Student: A phenylalanine sits on a helix of the target, beside the hydrophobic side chains of a beta sheet. The protein is a BrnT family toxin from Hyphomicrobiales, and the design facing it is an 84-residue minibinder.

The target sequence is: MSFEAEQVFLNEPLLVAGDERHSGSERRFHALGHAGNGRRLHITFTLRYDARLIRVISARDMSRKERAVYDQQD

The starting binder is: MSEESDYDLELTFIKDPDGGRFDIGILKSKKGKIRVFLYDKETEALIAMNFEEALEELRRMLEAGLISEEMVREFEELYRRLAQ

Modelled complex:
Amino acid sequence: MSFEAEQVFLNEPLLVAGDERHSGSERRFHALGHAGNGRRLHITFTLRYDARLIRVISARDMSRKERAVYDQQD
Amino acid sequence: MSEESDYDLELTFIKDPDGGRFDIGILKSKKGKIRVFLYDKETEALIAMNFEEALEELRRMLEAGLISEEMVREFEELYRRLAQ
């Protein structure tokens, strides 16, 4: 269960960026945030149904590079 | 039965009644915590804000003519309901 992924979208700070690499049919986004227990996560997601639904594709720990970006956006 | 498709988060939407550039997405946890997303349909950008930041930003956008009074009123009603 991706309970931690849901928490990322509800906690602060949360950084979101779009990814234009997938042509045409599906826009992907990346989120950097943390779960309620402080775990720092990178989430890949899409918006479905006229942007009414956040669909989580994957969740993982942040890389070193991502953590550096995240820590600067305080 | 994909693991990705089993975990979707639903946004409650406040849409621009005139079909304008921005819509406002609200995500609510079972414990009442609120996250606001400003969705820019032109650039397909999604900007996350907490509820207090969103209220201030939406009022500024109203003054700039980027959203309607109806959208702000609906958002403020939601805020009032959730602050209880």

Tutor: Every structure and binding outcome we discuss is predicted by a model, not measured. Each mutant is compared with the template, the best design so far.

Student: What does R35L+L46I do, on the binder's fifth and sixth strands?

Tutor: It underperforms in silico. In the template, Arg35 touches target Phe9, Leu10 and Leu14, hydrogen-bonds to the Asn11 backbone and forms a salt bridge with Glu12. Binder Leu46 meets target Phe45 and Leu47. The mutant cannot be placed reliably, and neither substitution can be blamed alone.

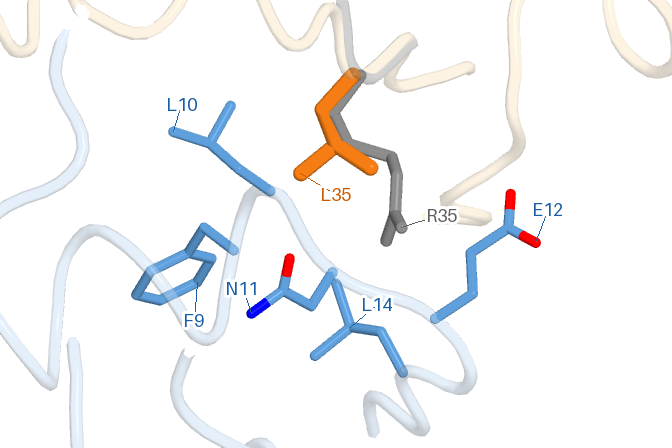
R35L overlaid on the template's pose, with the old side chain gray, the new one orange, and target Phe9, Leu10, Asn11, Glu12 and Leu14 blue. Here and below, any dashes link polar atoms that lie close in one sampled model; the text goes by what most predictions agree on, which may be fewer bonds.

Student: And E53Q, in the binder's first helix?

Tutor: The modelled interaction is essentially unchanged. Neither glutamate nor glutamine keeps a steady contact with the target, so the template stays.

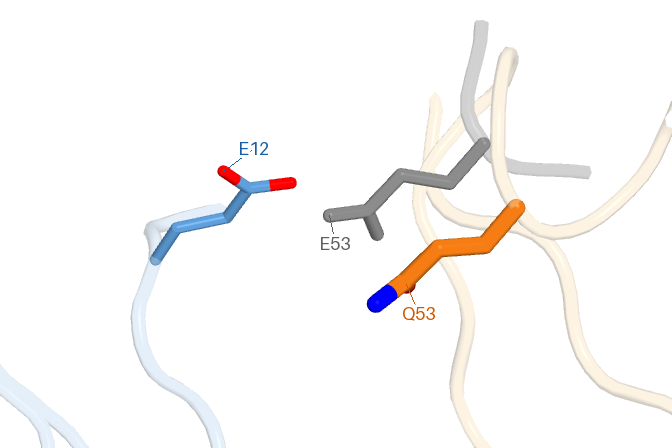
E53Q with target Glu12.

Student: What about L11D, in the loop after the second strand?

Tutor: It is less likely to bind, by the model. Binder Leu11 pairs its backbone with target Arg52 and rests against Ile54. With aspartate, no dependable pose emerges, perhaps because a charge suits that hydrophobic neighbour poorly.

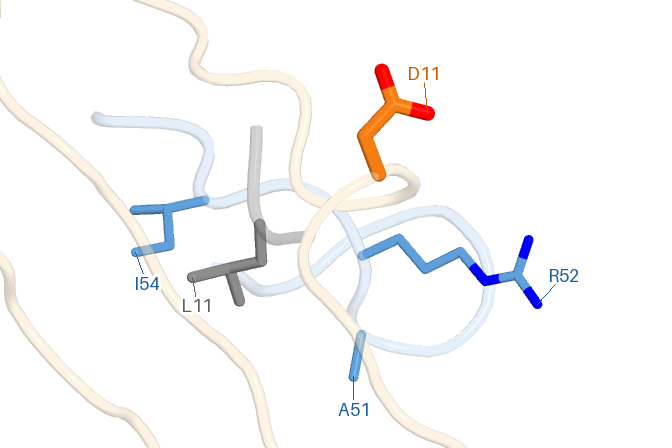
L11D overlaid on the template's pose, with target Ala51, Arg52 and Ile54.

Student: How does A48V fare, on the sixth strand?

Tutor: It is inferior by the score. Binder Ala48 lies against target Leu14. Branched valine may fit less comfortably there, but the mutant's placement is too uncertain to tell.

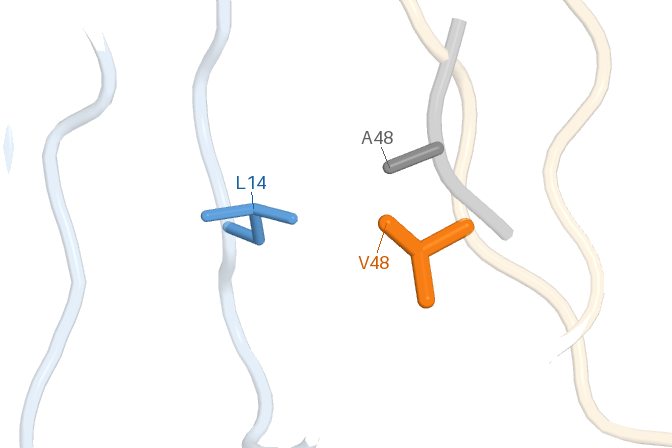
A48V with target Leu14.

Student: And Y7Q, on the second strand?

Tutor: It outperforms the template in silico and replaces it. The tyrosine leans on target Ser2 and Val56, whereas the glutamine makes a backbone-to-backbone hydrogen bond with Val56. That plausibly extends the pairing between binder and target strands.

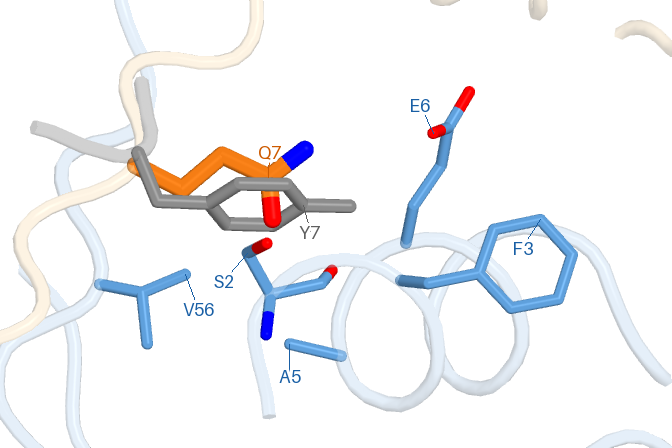
Y7Q with target Ser2, Phe3, Ala5, Glu6 and Val56.

Student: What happens with F13A, on the third strand?

Tutor: The modelled interaction gets much stronger, and F13A is carried forward. Phenylalanine presses on target Ala51 and Arg52, which alanine only grazes. Binder Leu11 gains contact with target Ala51 and Leu53, and binder Phe37 trades target Leu14 for Phe9. Binder Glu10 loses target Leu53, and binder Asn50 its hydrogen bond to target Glu12. Removing the phenyl ring may let its neighbours settle closer.

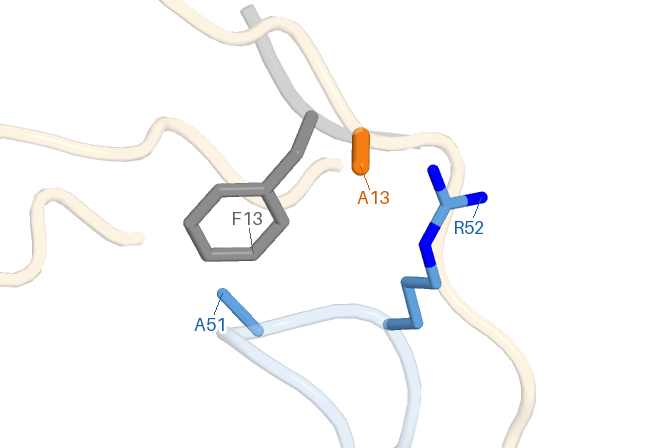
F13A with target Ala51 and Arg52.

Student: What does R35L do by itself?

Tutor: This mutant underperforms in silico. Leucine still touches target Phe9 and Leu14, but loses arginine's salt bridge to Glu12 and hydrogen bonds to the Phe9 and Asn11 backbones. Binder Leu27 also loses target Phe9. Gains elsewhere, including binder Phe37 reaching target Phe45 and Leu47, apparently cannot replace that polar network.

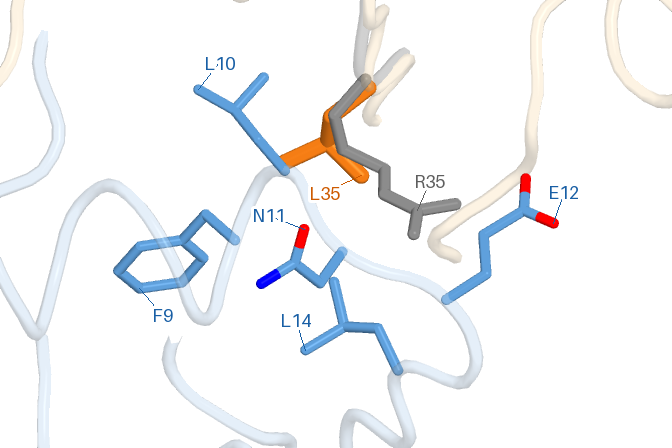
R35L with target Phe9, Leu10, Asn11, Glu12 and Leu14.

Student: And L11A?

Tutor: By the model, it is far less likely to bind. The template's Leu11 nestles against target Ala51, Arg52, Leu53 and Ile54. Alanine's methyl group is probably too small to fill that space, and the mutant has no trustworthy pose.

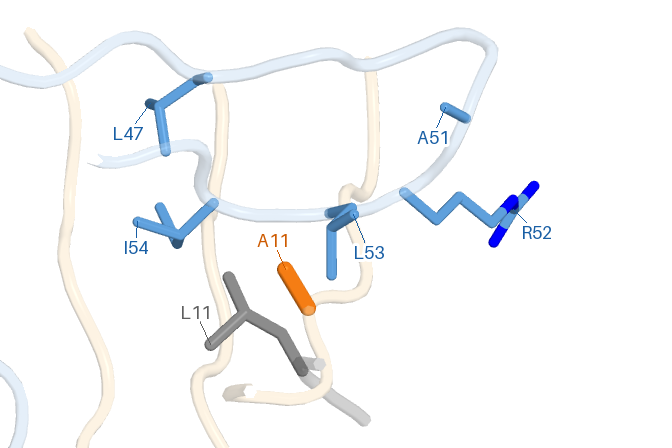
L11A with target Leu47 and Ala51 through Ile54.

Student: How about S5T+A48V, pairing an early loop with the sixth strand?

Tutor: The pair is inferior by the score. Unlike serine, binder Thr5 makes a backbone hydrogen bond with target Ile57, while binder Val48 touches target Leu14 as well as alanine's partner, Val16. Other contacts appear too, but binder Leu27 loses target Phe9. Valine is suspect given its earlier result, though this mutant does not isolate it.

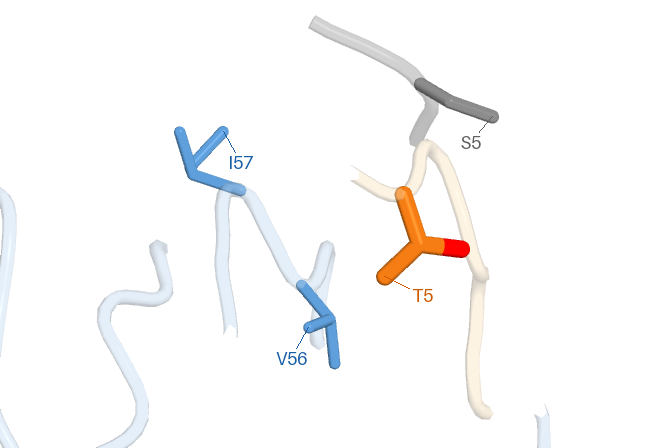
S5T with target Val56 and Ile57.

Student: What comes of L27V, on the fourth strand?

Tutor: The modelled interaction gets much weaker. Leucine spans target Phe9 and Leu10, while the shorter valine reaches only Leu10. Binder Phe37 picks up target Leu14 and binder Asn50 bonds to target Glu12, but covering the target's phenylalanine seems to matter more.

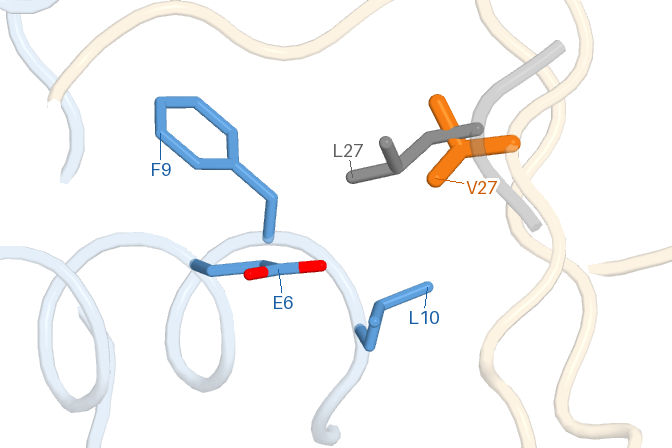
L27V with target Glu6, Phe9 and Leu10.

Student: And K33R, on the fifth strand?

Tutor: It is about level by the score, so lysine stays. Both long, positive side chains touch target Leu10 and hydrogen-bond to Asn11. Arginine adds a bond to the Leu10 backbone without evident benefit.

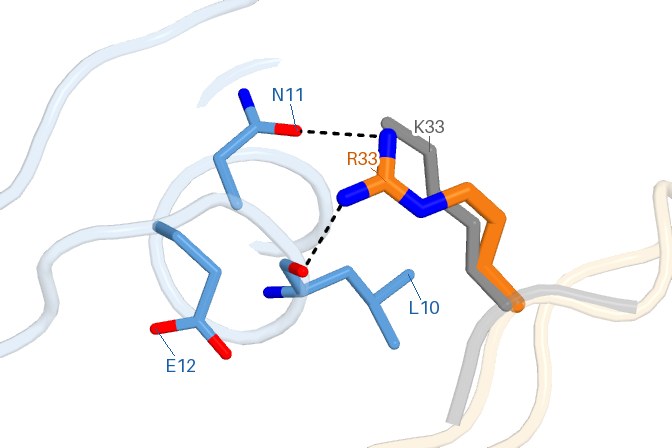
K33R with target Leu10, Asn11 and Glu12.

Student: What about T43E, in the loop before the sixth strand?

Tutor: It performs much the same in silico and is not kept. Threonine's backbone hydrogen-bonds to target Arg27, which glutamate hardly reaches. Despite the opposite charges, no salt bridge forms.

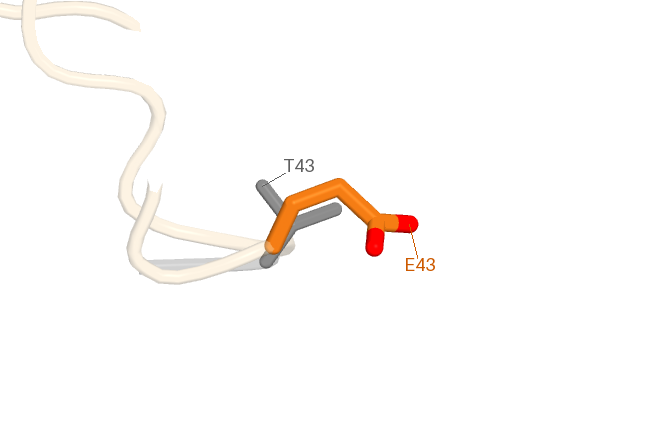
T43E, with no target residue near enough to draw.

Student: How does L9M+L11A fare, on the second strand and the following loop?

Tutor: It is far inferior by the score. Binder Leu9 normally sits among target Glu6, Phe9 and Ile54, pairing backbones with Ile54, which binder Leu11 also touches. The mutant's position is unresolved. L11A alone has a similarly large cost, so methionine's effect is unknown.

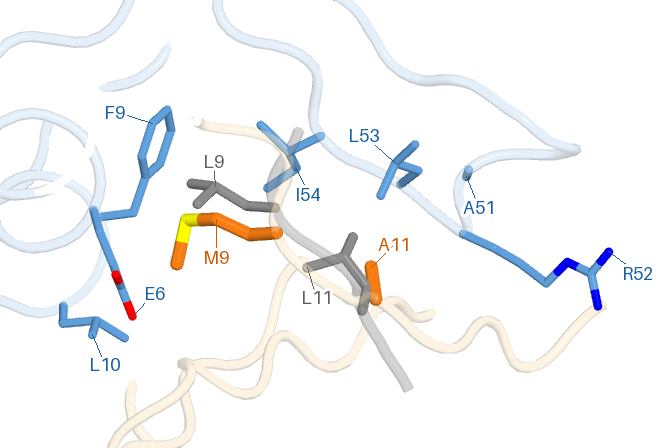
L9M+L11A with target Glu6, Phe9, Leu10 and Ala51 through Ile54.

Student: And L11I+K33D?

Tutor: Binding becomes less likely, by the model. Isoleucine retains the backbone bond to target Arg52 and contact with Arg52 and Ile54, but loses Ala51 and Leu53. Aspartate only brushes target Leu10 and lacks lysine's bond to Asn11. Either loss could be responsible.

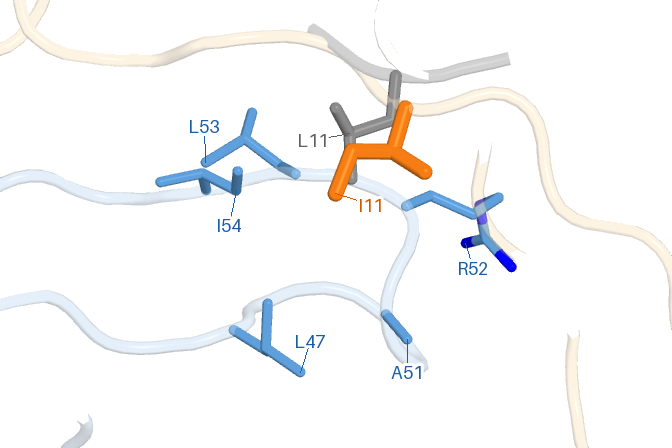
L11I with target Leu47 and Ala51 through Ile54.

Student: What does L27F do?

Tutor: It underperforms by a wide margin in silico. The new ring meets target Glu6 and Leu10 instead of Phe9 and Leu10. Some contacts appear elsewhere, but binder Lys33 loses its bond to target Asn11. Both a smaller and a larger replacement miss target Phe9, suggesting that leucine's shape is what counts.

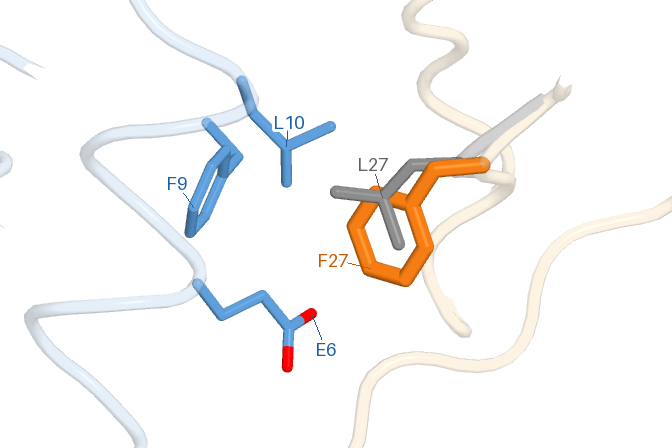
L27F with target Glu6, Phe9 and Leu10.

Student: And Y39F, on the fifth strand?

Tutor: The modelled interaction holds steady, and tyrosine stays. The ring keeps target Leu47 and adds Phe29, while binder Lys15 reaches target Asp50. The hydroxyl appears dispensable.

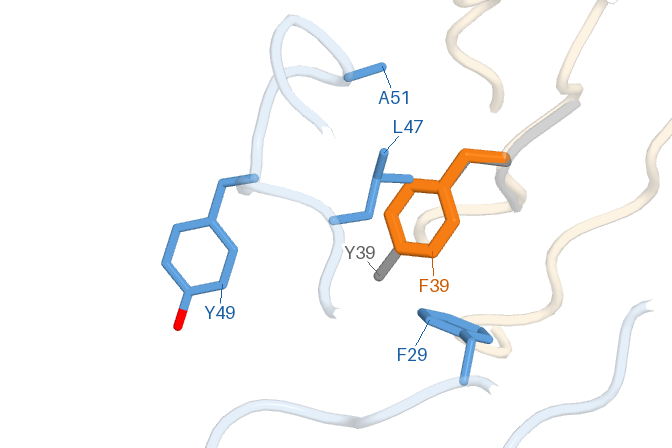
Y39F with target Phe29, Leu47, Tyr49 and Ala51.

Student: What about D6Y, just before the second strand?

Tutor: It is about as likely to bind, by the model. Aspartate has no steady partner in this template. Tyrosine lies against target Arg55, but brings no clear gain and is not kept.

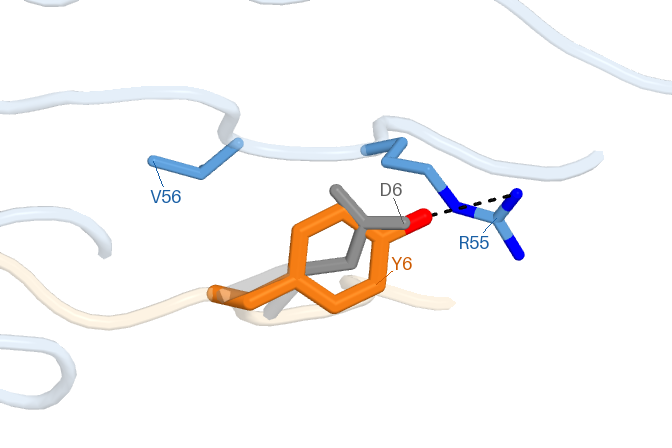
D6Y with target Arg55 and Val56.

Student: How does D8E+A13H fare, on the second and third strands?

Tutor: It is superior by the score and becomes the template. Binder Glu8 keeps contact with target Leu53 but loses aspartate's salt bridge to Arg55. Binder His13 rests on target Ala51 and Arg52, which alanine only skims, and hydrogen-bonds to the Asp50 backbone. Binder Asp23, Tyr39 and Lys41 also gain contact with target Asp50. Histidine offers a bond that phenylalanine cannot, which may explain why this ring is accommodated, but the credit belongs to the pair.

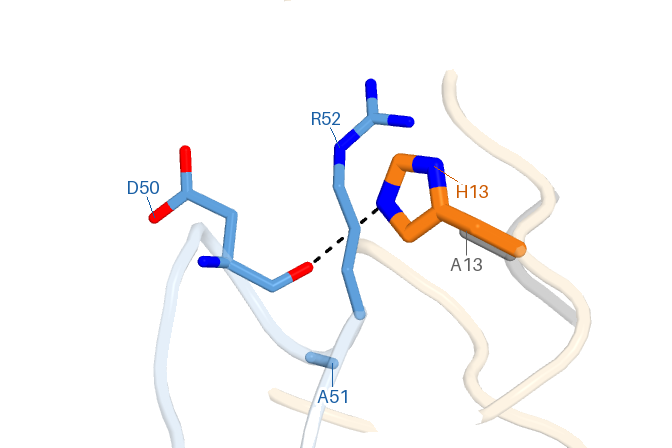
A13H with target Asp50, Ala51 and Arg52.

Student: And L9F+E44G, on the second and sixth strands?

Tutor: It roughly ties in silico, so the template stays. The binder's new phenylalanine keeps leucine's contacts and adds target Ala5 and Val56. Among other shifts, binder Gln7 stops packing against that valine, so gains and losses may cancel. Binder Gly44 preserves the hydrogen bond to target Arg27, which needs only the binder's backbone.

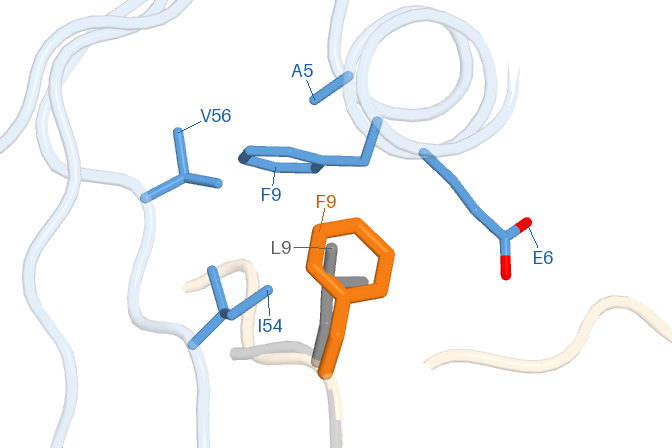
Binder L9F with target Ala5, Glu6, Phe9, Ile54 and Val56.

Student: Which design is best overall?

Tutor: The one carrying Y7Q+D8E+F13H relative to the start. It is far superior to the starting binder by the score, and its predicted interface is confident.

Its sequence is: MSEESDQELELTHIKDPDGGRFDIGILKSKKGKIRVFLYDKETEALIAMNFEEALEELRRMLEAGLISEEMVREFEELYRRLAQ

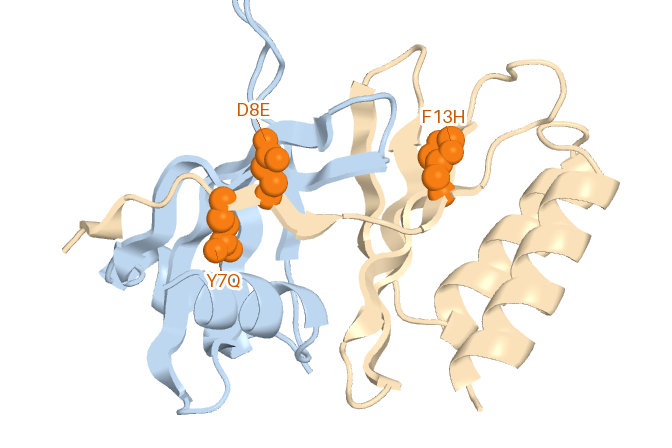
The final complex, with the target pale blue, the binder pale orange and the side chains of Y7Q+D8E+F13H as orange spheres.

Student: So what does this target want from a binder?

Tutor: The predictions favor backbone pairing along the target's strand from Arg52 to Ile57, supplied by binder Leu11, Leu9, Gln7 and Ser5. They also favor hydrophobic cover for target Phe9 and Ile54, from binder Leu9, Leu11, Leu27 and Phe37, with binder Leu46 meeting target Phe45 and Leu47. Leucine is the best residue tried at binder positions 11 and 27, while position 9 accepts phenylalanine, at least alongside E44G.

Around that core, they favor arginine at binder position 35, to engage target Glu12 and the nearby backbone. At binder position 13, alanine is preferred to phenylalanine, and histidine together with Glu8 does better still.

They argue against shrinking or charging binder Leu11, swapping Leu27 for valine or phenylalanine, replacing Arg35 with leucine, and putting valine at position 48. The substitutions D6Y, K33R, Y39F, T43E and E53Q make little predicted difference, even where they add a contact.